Designing a nanobody against a Propionibacteriales TLP18.3, Psb32 and MOLO-1 phosphatase

The target, the TLP18.3, Psb32 and MOLO-1 founding protein of phosphatase, or possibly one domain of it: MAVGDTFGPRERSEIERAVRVAEQISGLPFSAYVGPSEGDARLFAERLHAGLPNAPHSVLVLVDPVHHLVEVVTGTEARRVLSDTDCELVVLAMRSAFADGDLVGGLVAGLQQLGDHARQPRTVHTDEE

The starting nanobody, numbered sequentially along its chain: QVQLVETGGGLVQPGGSLRLSCAASGFTFSSYYMGWARQVPGKGLEWVSYIFGEFGFYYQDSVKGRFTISRDNAKSTVYLQMNSLKPEDTAVYYCATTKDPNPDNGGFDSWGQGTQVTVSS

The two are predicted to dock like this:
Amino acid sequence: MAVGDTFGPRERSEIERAVRVAEQISGLPFSAYVGPSEGDARLFAERLHAGLPNAPHSVLVLVDPVHHLVEVVTGTEARRVLSDTDCELVVLAMRSAFADGDLVGGLVAGLQQLGDHARQPRTVHTDEE
Amino acid sequence: QVQLVETGGGLVQPGGSLRLSCAASGFTFSSYYMGWARQVPGKGLEWVSYIFGEFGFYYQDSVKGRFTISRDNAKSTVYLQMNSLKPEDTAVYYCATTKDPNPDNGGFDSWGQGTQVTVSS
């Protein structure tokens, strides 16, 4: 399957903006890959991530829409602020949106959630009634 | 045979814009990963951006928000839209491609001849 056919120009711009916002919120480099995976999707995502110049601080979101696969890879430094549990929850949320046919919305929301999780949580006195 | 030809370079004032194009032939374009690197005077070769799949996969920190990589599979062409250009963006810009972005291989397999971008008032 050829890449580059999943989204129109407006959808690509929306997703690219979501990547930039996640970077701004977290201070970490983010990358998104949407396209066919080669072999095992987790290993493929890890290979792509390892090729990034600042891999230890980088976050990769991989979506294979043909095989219905989602992976989030974090570098060793990124993992200090974005835990495996946080990533698993975001992956589940993205898969749910994708199952409802909302690939763009799911990916945008997932990127936002990853960025939010990687930001220092701000705890205000909000437990009031 | 893989062939990559860059165009669109030139002289531009600071704050200006240029759009680089890289026409590709000799391979199944939609199956390859594409990138832009630049040779800045007084520095080594450095990566500017890659496009893997649908989106820009990597952007160098100094160009984020100013440069956008894109591809048009129907025209077998990758683009680099460069906005808000600065004198430090002056370089020879090279298009590159690979079938396998393996970090152990150090990057891309095939390269174009480059196009000069000069940002000067």

All structures and outcomes here are computed predictions, and none has been confirmed by experiment.

1. What does S30N+F52L do, when the binder's S30 in CDR1 grazes target A2 and V3, and its F52 in CDR2 rests on target Y33 and L48? The mutant is predicted to be neutral, so the starting design remains the current lead. N30 lies against V3 and L52 keeps both partners, suggesting that position 52 can manage without an aromatic ring.

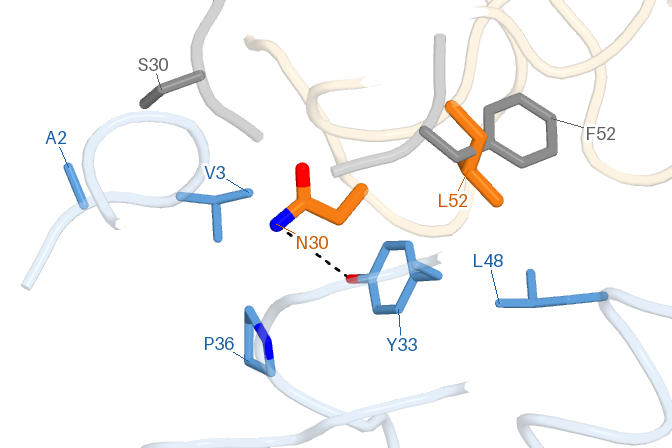
S30N+F52L near target V3, Y33 and L48, with old side chains gray, new ones orange and target residues blue. These views use one predicted model apiece and draw its polar contacts as dashes; the description keeps to bonds found in a majority of the models.

2. How does Y32H+G53R fare, given that binder Y32 has no steady contact and G53 only brushes target V3, Y33 and V34? The calculation favors it, and it becomes the current lead. H32 still has no steady partner, and R53 lightly touches target Y33, P36 and E38. The pose shifts: binder W47 gains target P53 and F55 gains target Y33, while E54 loses its hydrogen bonds to T6. The benefit may come from this repositioning, but neither edit can be credited alone.

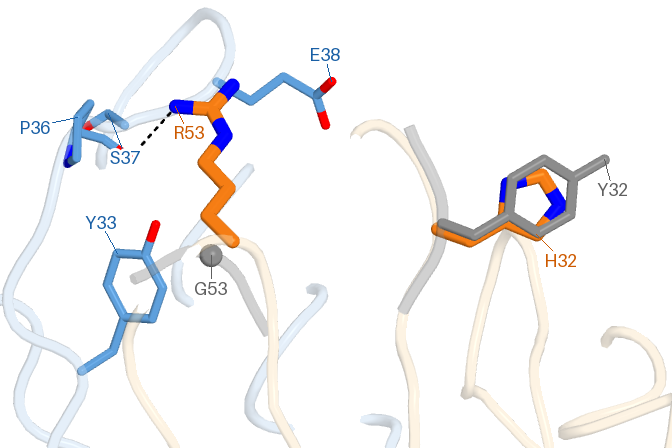
Y32H+G53R, with target Y33, P36 and E38.

3. Can N102L in CDR3 improve on an asparagine that sits against target A50? It is predicted to be strongly deleterious, with no reliable pose. The loop may depend on asparagine's polarity or backbone preferences, though one small contact explains little.

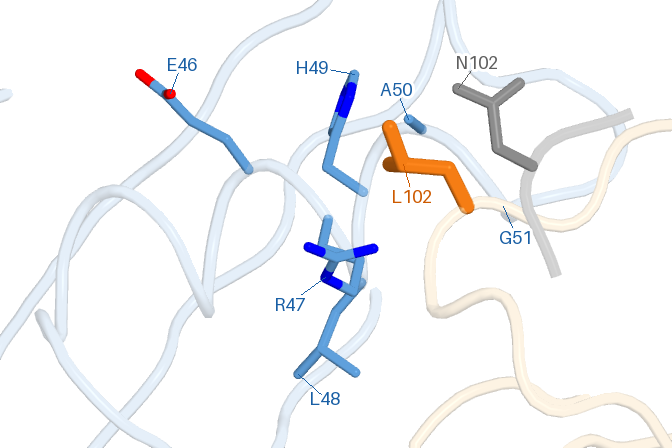
N102L beside target R47, A50 and G51.

4. What follows from Y33V+E54D+F57N? Binder Y33 touches target L48, E54 makes a backbone hydrogen bond with R12, and F57 covers target Y33, L48 and L52 while bonding to S31 through the backbone. The mutant is computed to be highly unfavorable and does not dock convincingly. Putting polar asparagine on a hydrophobic patch is one plausible cause among the three.

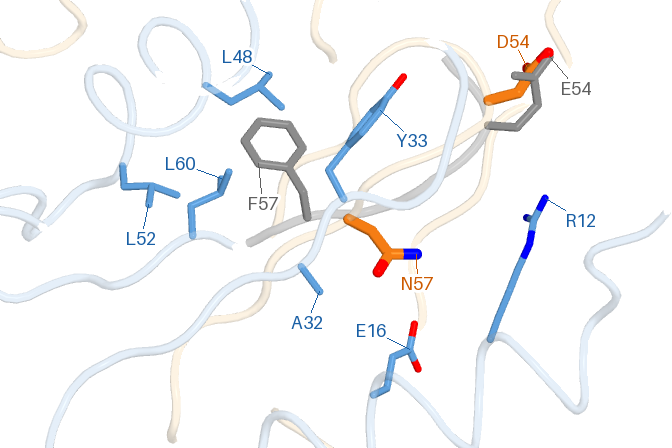
E54D and F57N, with target R12, Y33, L48 and L52.

5. Is F55L tolerated where the binder's ring lies against target R12, A32, Y33 and V34? The calculation strongly disfavors it, and no dependable pose emerges. Leucine is still hydrophobic, so the site probably needs the size or flat shape of phenylalanine.

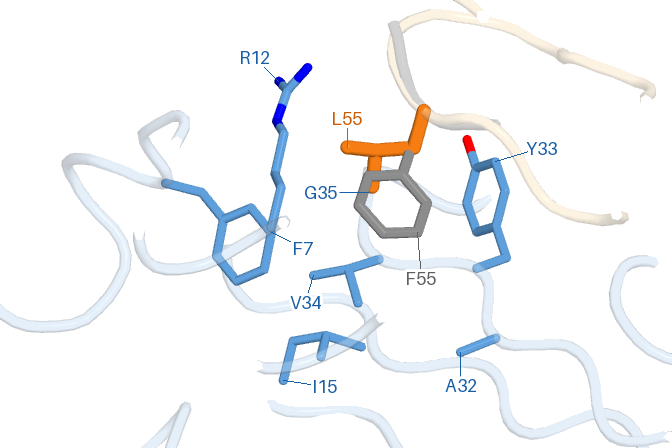
F55L among target R12, A32, Y33 and V34.

6. What about Y50W in CDR2, where the tyrosine hydrogen-bonds to the backbone of target G51 and leans on P53? This edit is predicted to be strongly beneficial and gives the new current lead. W50 spreads over target G51, L52 and P53, and its broader ring likely repays the lost hydrogen bond. The pose shifts again, returning binder F52 to target L48 and parting W47 from P53.

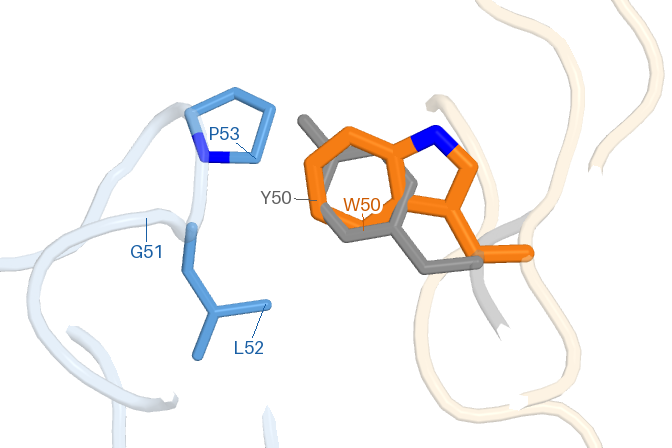
Y50W against target G51, L52 and P53.

7. How does CDR3 respond to P101L+N102D, with binder P101 now on target L48 and N102 on R47? The pair is computed to be very unfavorable, leaving no credible pose. Aspartate might seem a match for R47, but a changed loop shape could outweigh any attraction.

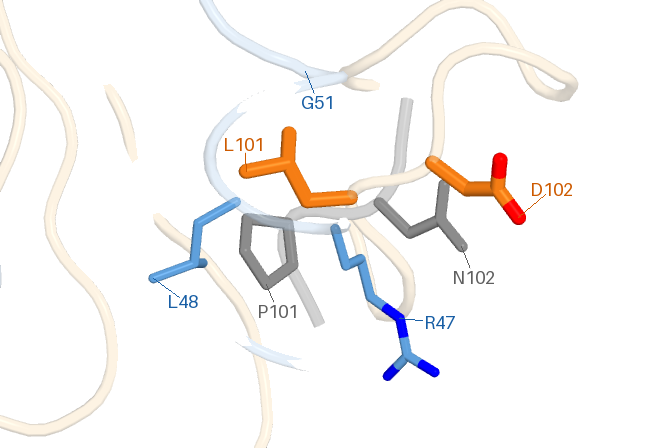
P101L+N102D near target R47, L48 and G51.

8. Where does E54L+F55L+D100N lead? Binder E54 hydrogen-bonds to target T6 and F7 and forms a salt bridge with R12, F55 nestles among F7, R12, I15, E16 and V34, and D100 pairs with R47. The calculation disfavors the mutant by a wide margin and cannot place it reliably. Two salt-bridge partners are removed, although F55L, already costly alone, may be reason enough.

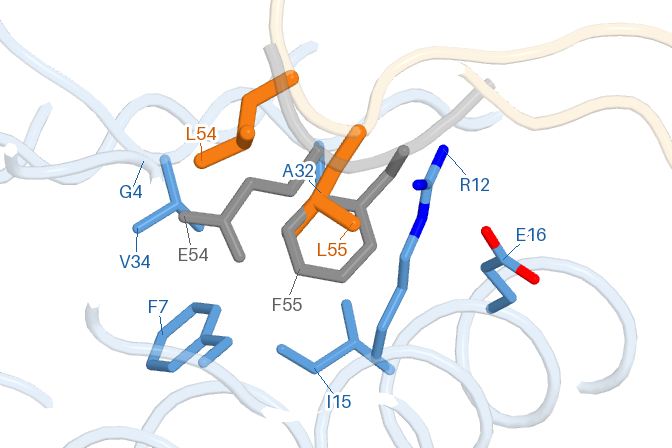
E54L and F55L, with target F7, R12, I15 and V34.

9. Does P103T suit the spot where the binder's proline meets target G51? It is predicted to be severely deleterious, and the pose becomes uncertain. Proline restricts the backbone, so it may help hold this version of CDR3 in shape.

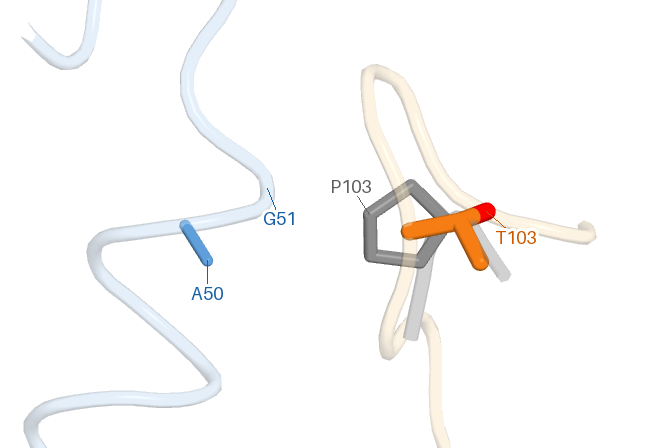
P103T beside target A50 and G51.

10. What happens with F55I+G56R, which replaces the binder's ring between target F7, I15 and V34, and a glycine just reaching E16? The result is computed to be highly unfavorable, with no trustworthy pose. Isoleucine may fill the site poorly, and the CDR2 turn may need glycine's flexibility.

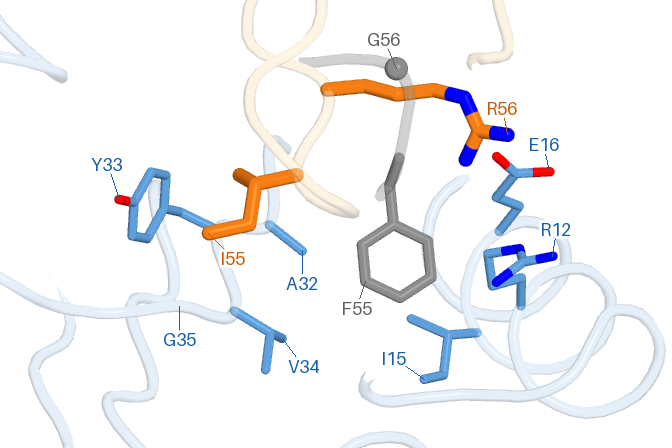
F55I+G56R near target R12, I15, E16 and V34.

11. Consider R53E+Y58N+N102H: binder R53 hydrogen-bonds to target Y33 and lies along P36, Y58 covers target L52 and P53, and N102 touches R47. How does the mutant compare? It is heavily disfavored by the calculation and finds no convincing pose. The charge reversal, the lost ring and the CDR3 edit could each contribute.

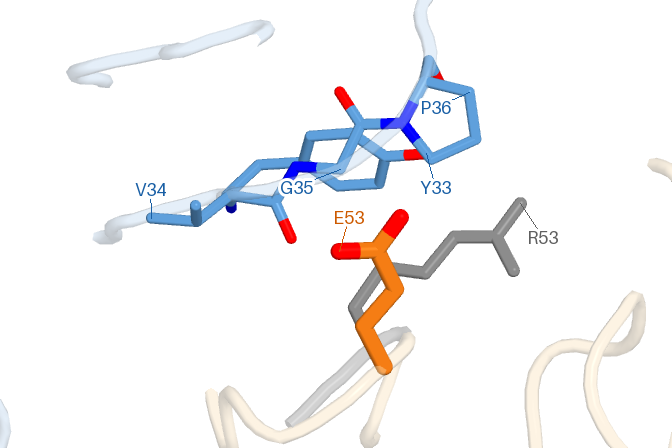
R53E, with target Y33, V34 and P36.

12. What comes of F52L+P101L+P103T, when binder F52 touches target Y33 and L48, P101 touches L48, and P103 touches G51? The combination is predicted to be beneficial and becomes the current lead. Binder L52 keeps both contacts, L101 only skims R47 and L48, and T103 has no steady partner, so the contacts do not explain the gain. Since P103T alone was costly, its effect appears to depend on the accompanying edits.

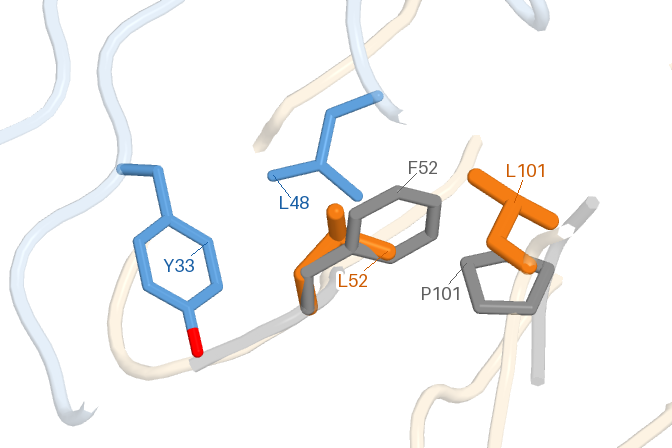
F52L and P101L, with target Y33 and L48.

13. How does L52Y+F57S+K99Y turn out? Binder L52 rests on target Y33 and L48, F57 on target S31, L48, L52 and L60, and K99 grazes E38. The mutant is computed to be very unfavorable and lacks a reliable pose. Serine probably leaves the hydrophobic patch under F57 uncovered, though the other edits may share the blame.

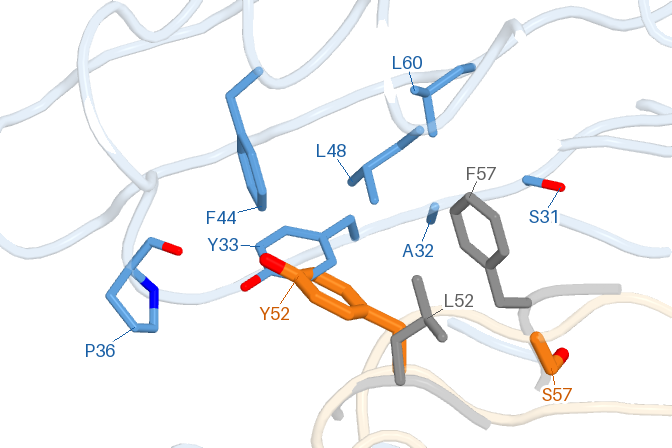
L52Y and F57S among target S31, Y33, L48 and L60.

14. Is there room in CDR1 for S30L+Y33R, given that binder S30 just brushes target V3, and binder Y33 just brushes target Y33, E38 and F44? The calculation strongly disfavors the pair. Neither new residue makes a steady contact, and binder W50 loses target G51. These small changes hardly explain the cost, but the tyrosine may support neighboring binder residues.

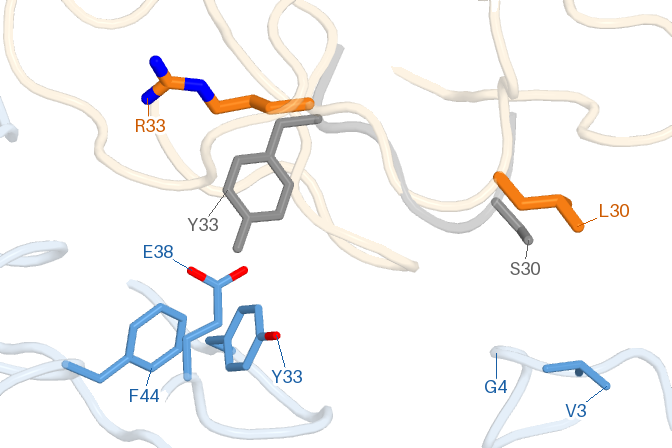
S30L+Y33R near target V3, Y33, E38 and F44.

15. What does S30R+F57L do to the binder's light touch on target V3 and to the site where F57 covers target S31, L48, L52 and L60? It is predicted to be strongly deleterious. R30 finds no steady partner, and L57 retains only the backbone hydrogen bond to S31. Binder W50, L52 and Y58 each lose a contact too, suggesting that the ring organizes a hydrophobic cluster, although S30R is not tested separately.

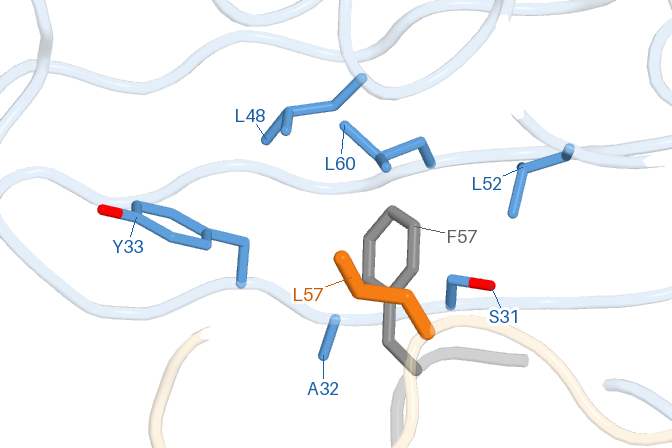
F57L, with target S31, L48, L52 and L60.

16. Would E54I+L101F work, with binder E54 bonded to target T6, F7 and R12 but close to acidic D5, and L101 skimming R47 and L48? It is computed to be highly unfavorable. I54 touches target V3, F7, R12 and V34, and F101 settles on L48 and G51. The new nonpolar contacts apparently cannot replace glutamate's hydrogen bonds and salt bridge.

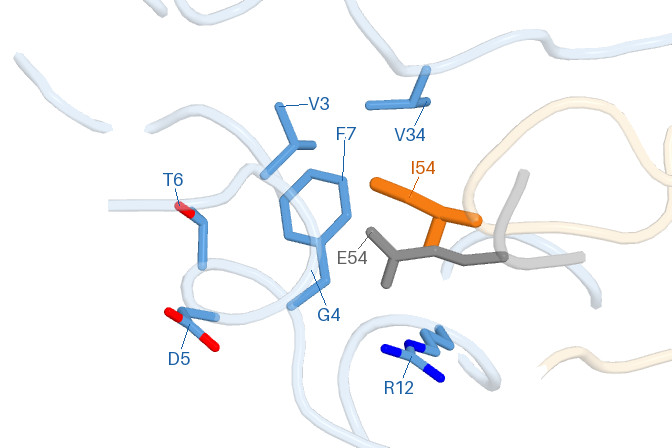
E54I among target V3, T6, F7, R12 and V34.

17. What is the effect of D100L, where the binder's aspartate sits close to the like-charged target E38? The edit is sharply disfavored by the calculation, and no dependable pose remains. Removing a repulsion should help, so the contacts do not explain this. Aspartate may instead stabilize CDR3.

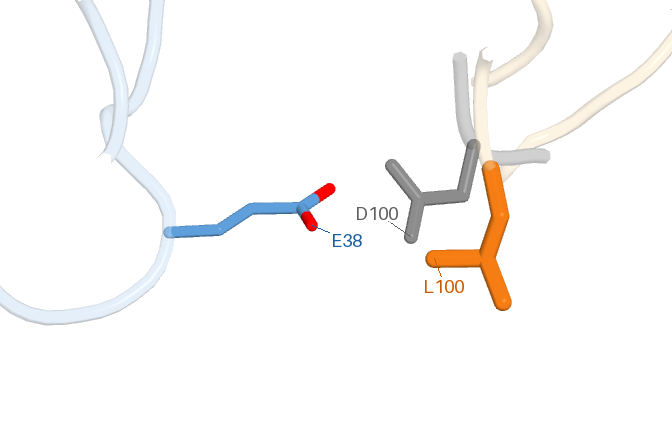
D100L beside target E38.

18. How does W50Y+E54S+F55L perform? Binder W50 spans target G51 to P53, E54 bonds to T6, F7 and R12, and F55 contacts F7, I15, E16, A32 and V34. The mutant is predicted to be severely deleterious. Y50 regains its hydrogen bond to G51 but covers less, S54 keeps a D5 contact and makes a backbone bond with R12, and L55 touches only R12. A new salt bridge from binder R53 to target E38 seems too little to offset these losses.

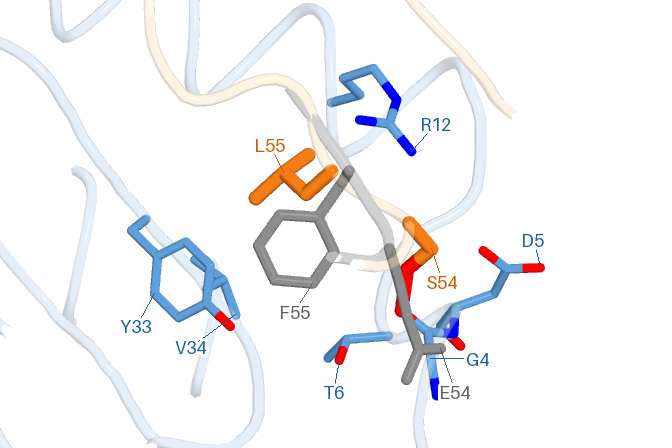
E54S and F55L, with target D5, T6, R12 and V34.

The best design is mutant 12, which carries Y32H+Y50W+F52L+G53R+P101L+P103T. It is strongly favored over the start by the calculation, and its modelled interface is confident: QVQLVETGGGLVQPGGSLRLSCAASGFTFSSHYMGWARQVPGKGLEWVSWILREFGFYYQDSVKGRFTISRDNAKSTVYLQMNSLKPEDTAVYYCATTKDLNTDNGGFDSWGQGTQVTVSS

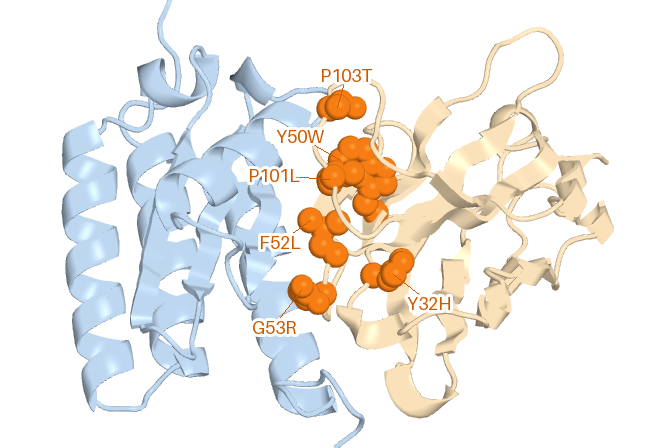
The final complex, with the target pale blue, the binder pale orange and side chains that differ from the start as orange spheres.

For this target, the predictions favor an interface carried by CDR2. Binder W50, F57 and Y58 lay aromatic rings over the surface formed by target L48, G51, L52, P53 and L60, and tryptophan at 50 is the one gain traced to a single edit. Binder position 52 accepts leucine or phenylalanine against target Y33 and L48, while R53 hydrogen-bonds to that Y33. Position 55 is best left as phenylalanine, among target F7, I15, A32 and V34. Glutamate at 54 reaches target R12 and the T6 and F7 backbone, although its replacements were only tried alongside other edits. At the rim, framework K64 pairs with target E23 and N73 bonds to D5.

The predictions argue against smaller side chains at binder 55 and 57, against trading E54's polar bonds for hydrophobic contact, and against replacing Y33, D100 or N102 merely because their contacts look light or awkward. The CDR3 edits at 101 and 103 are favored only in combination with each other and F52L.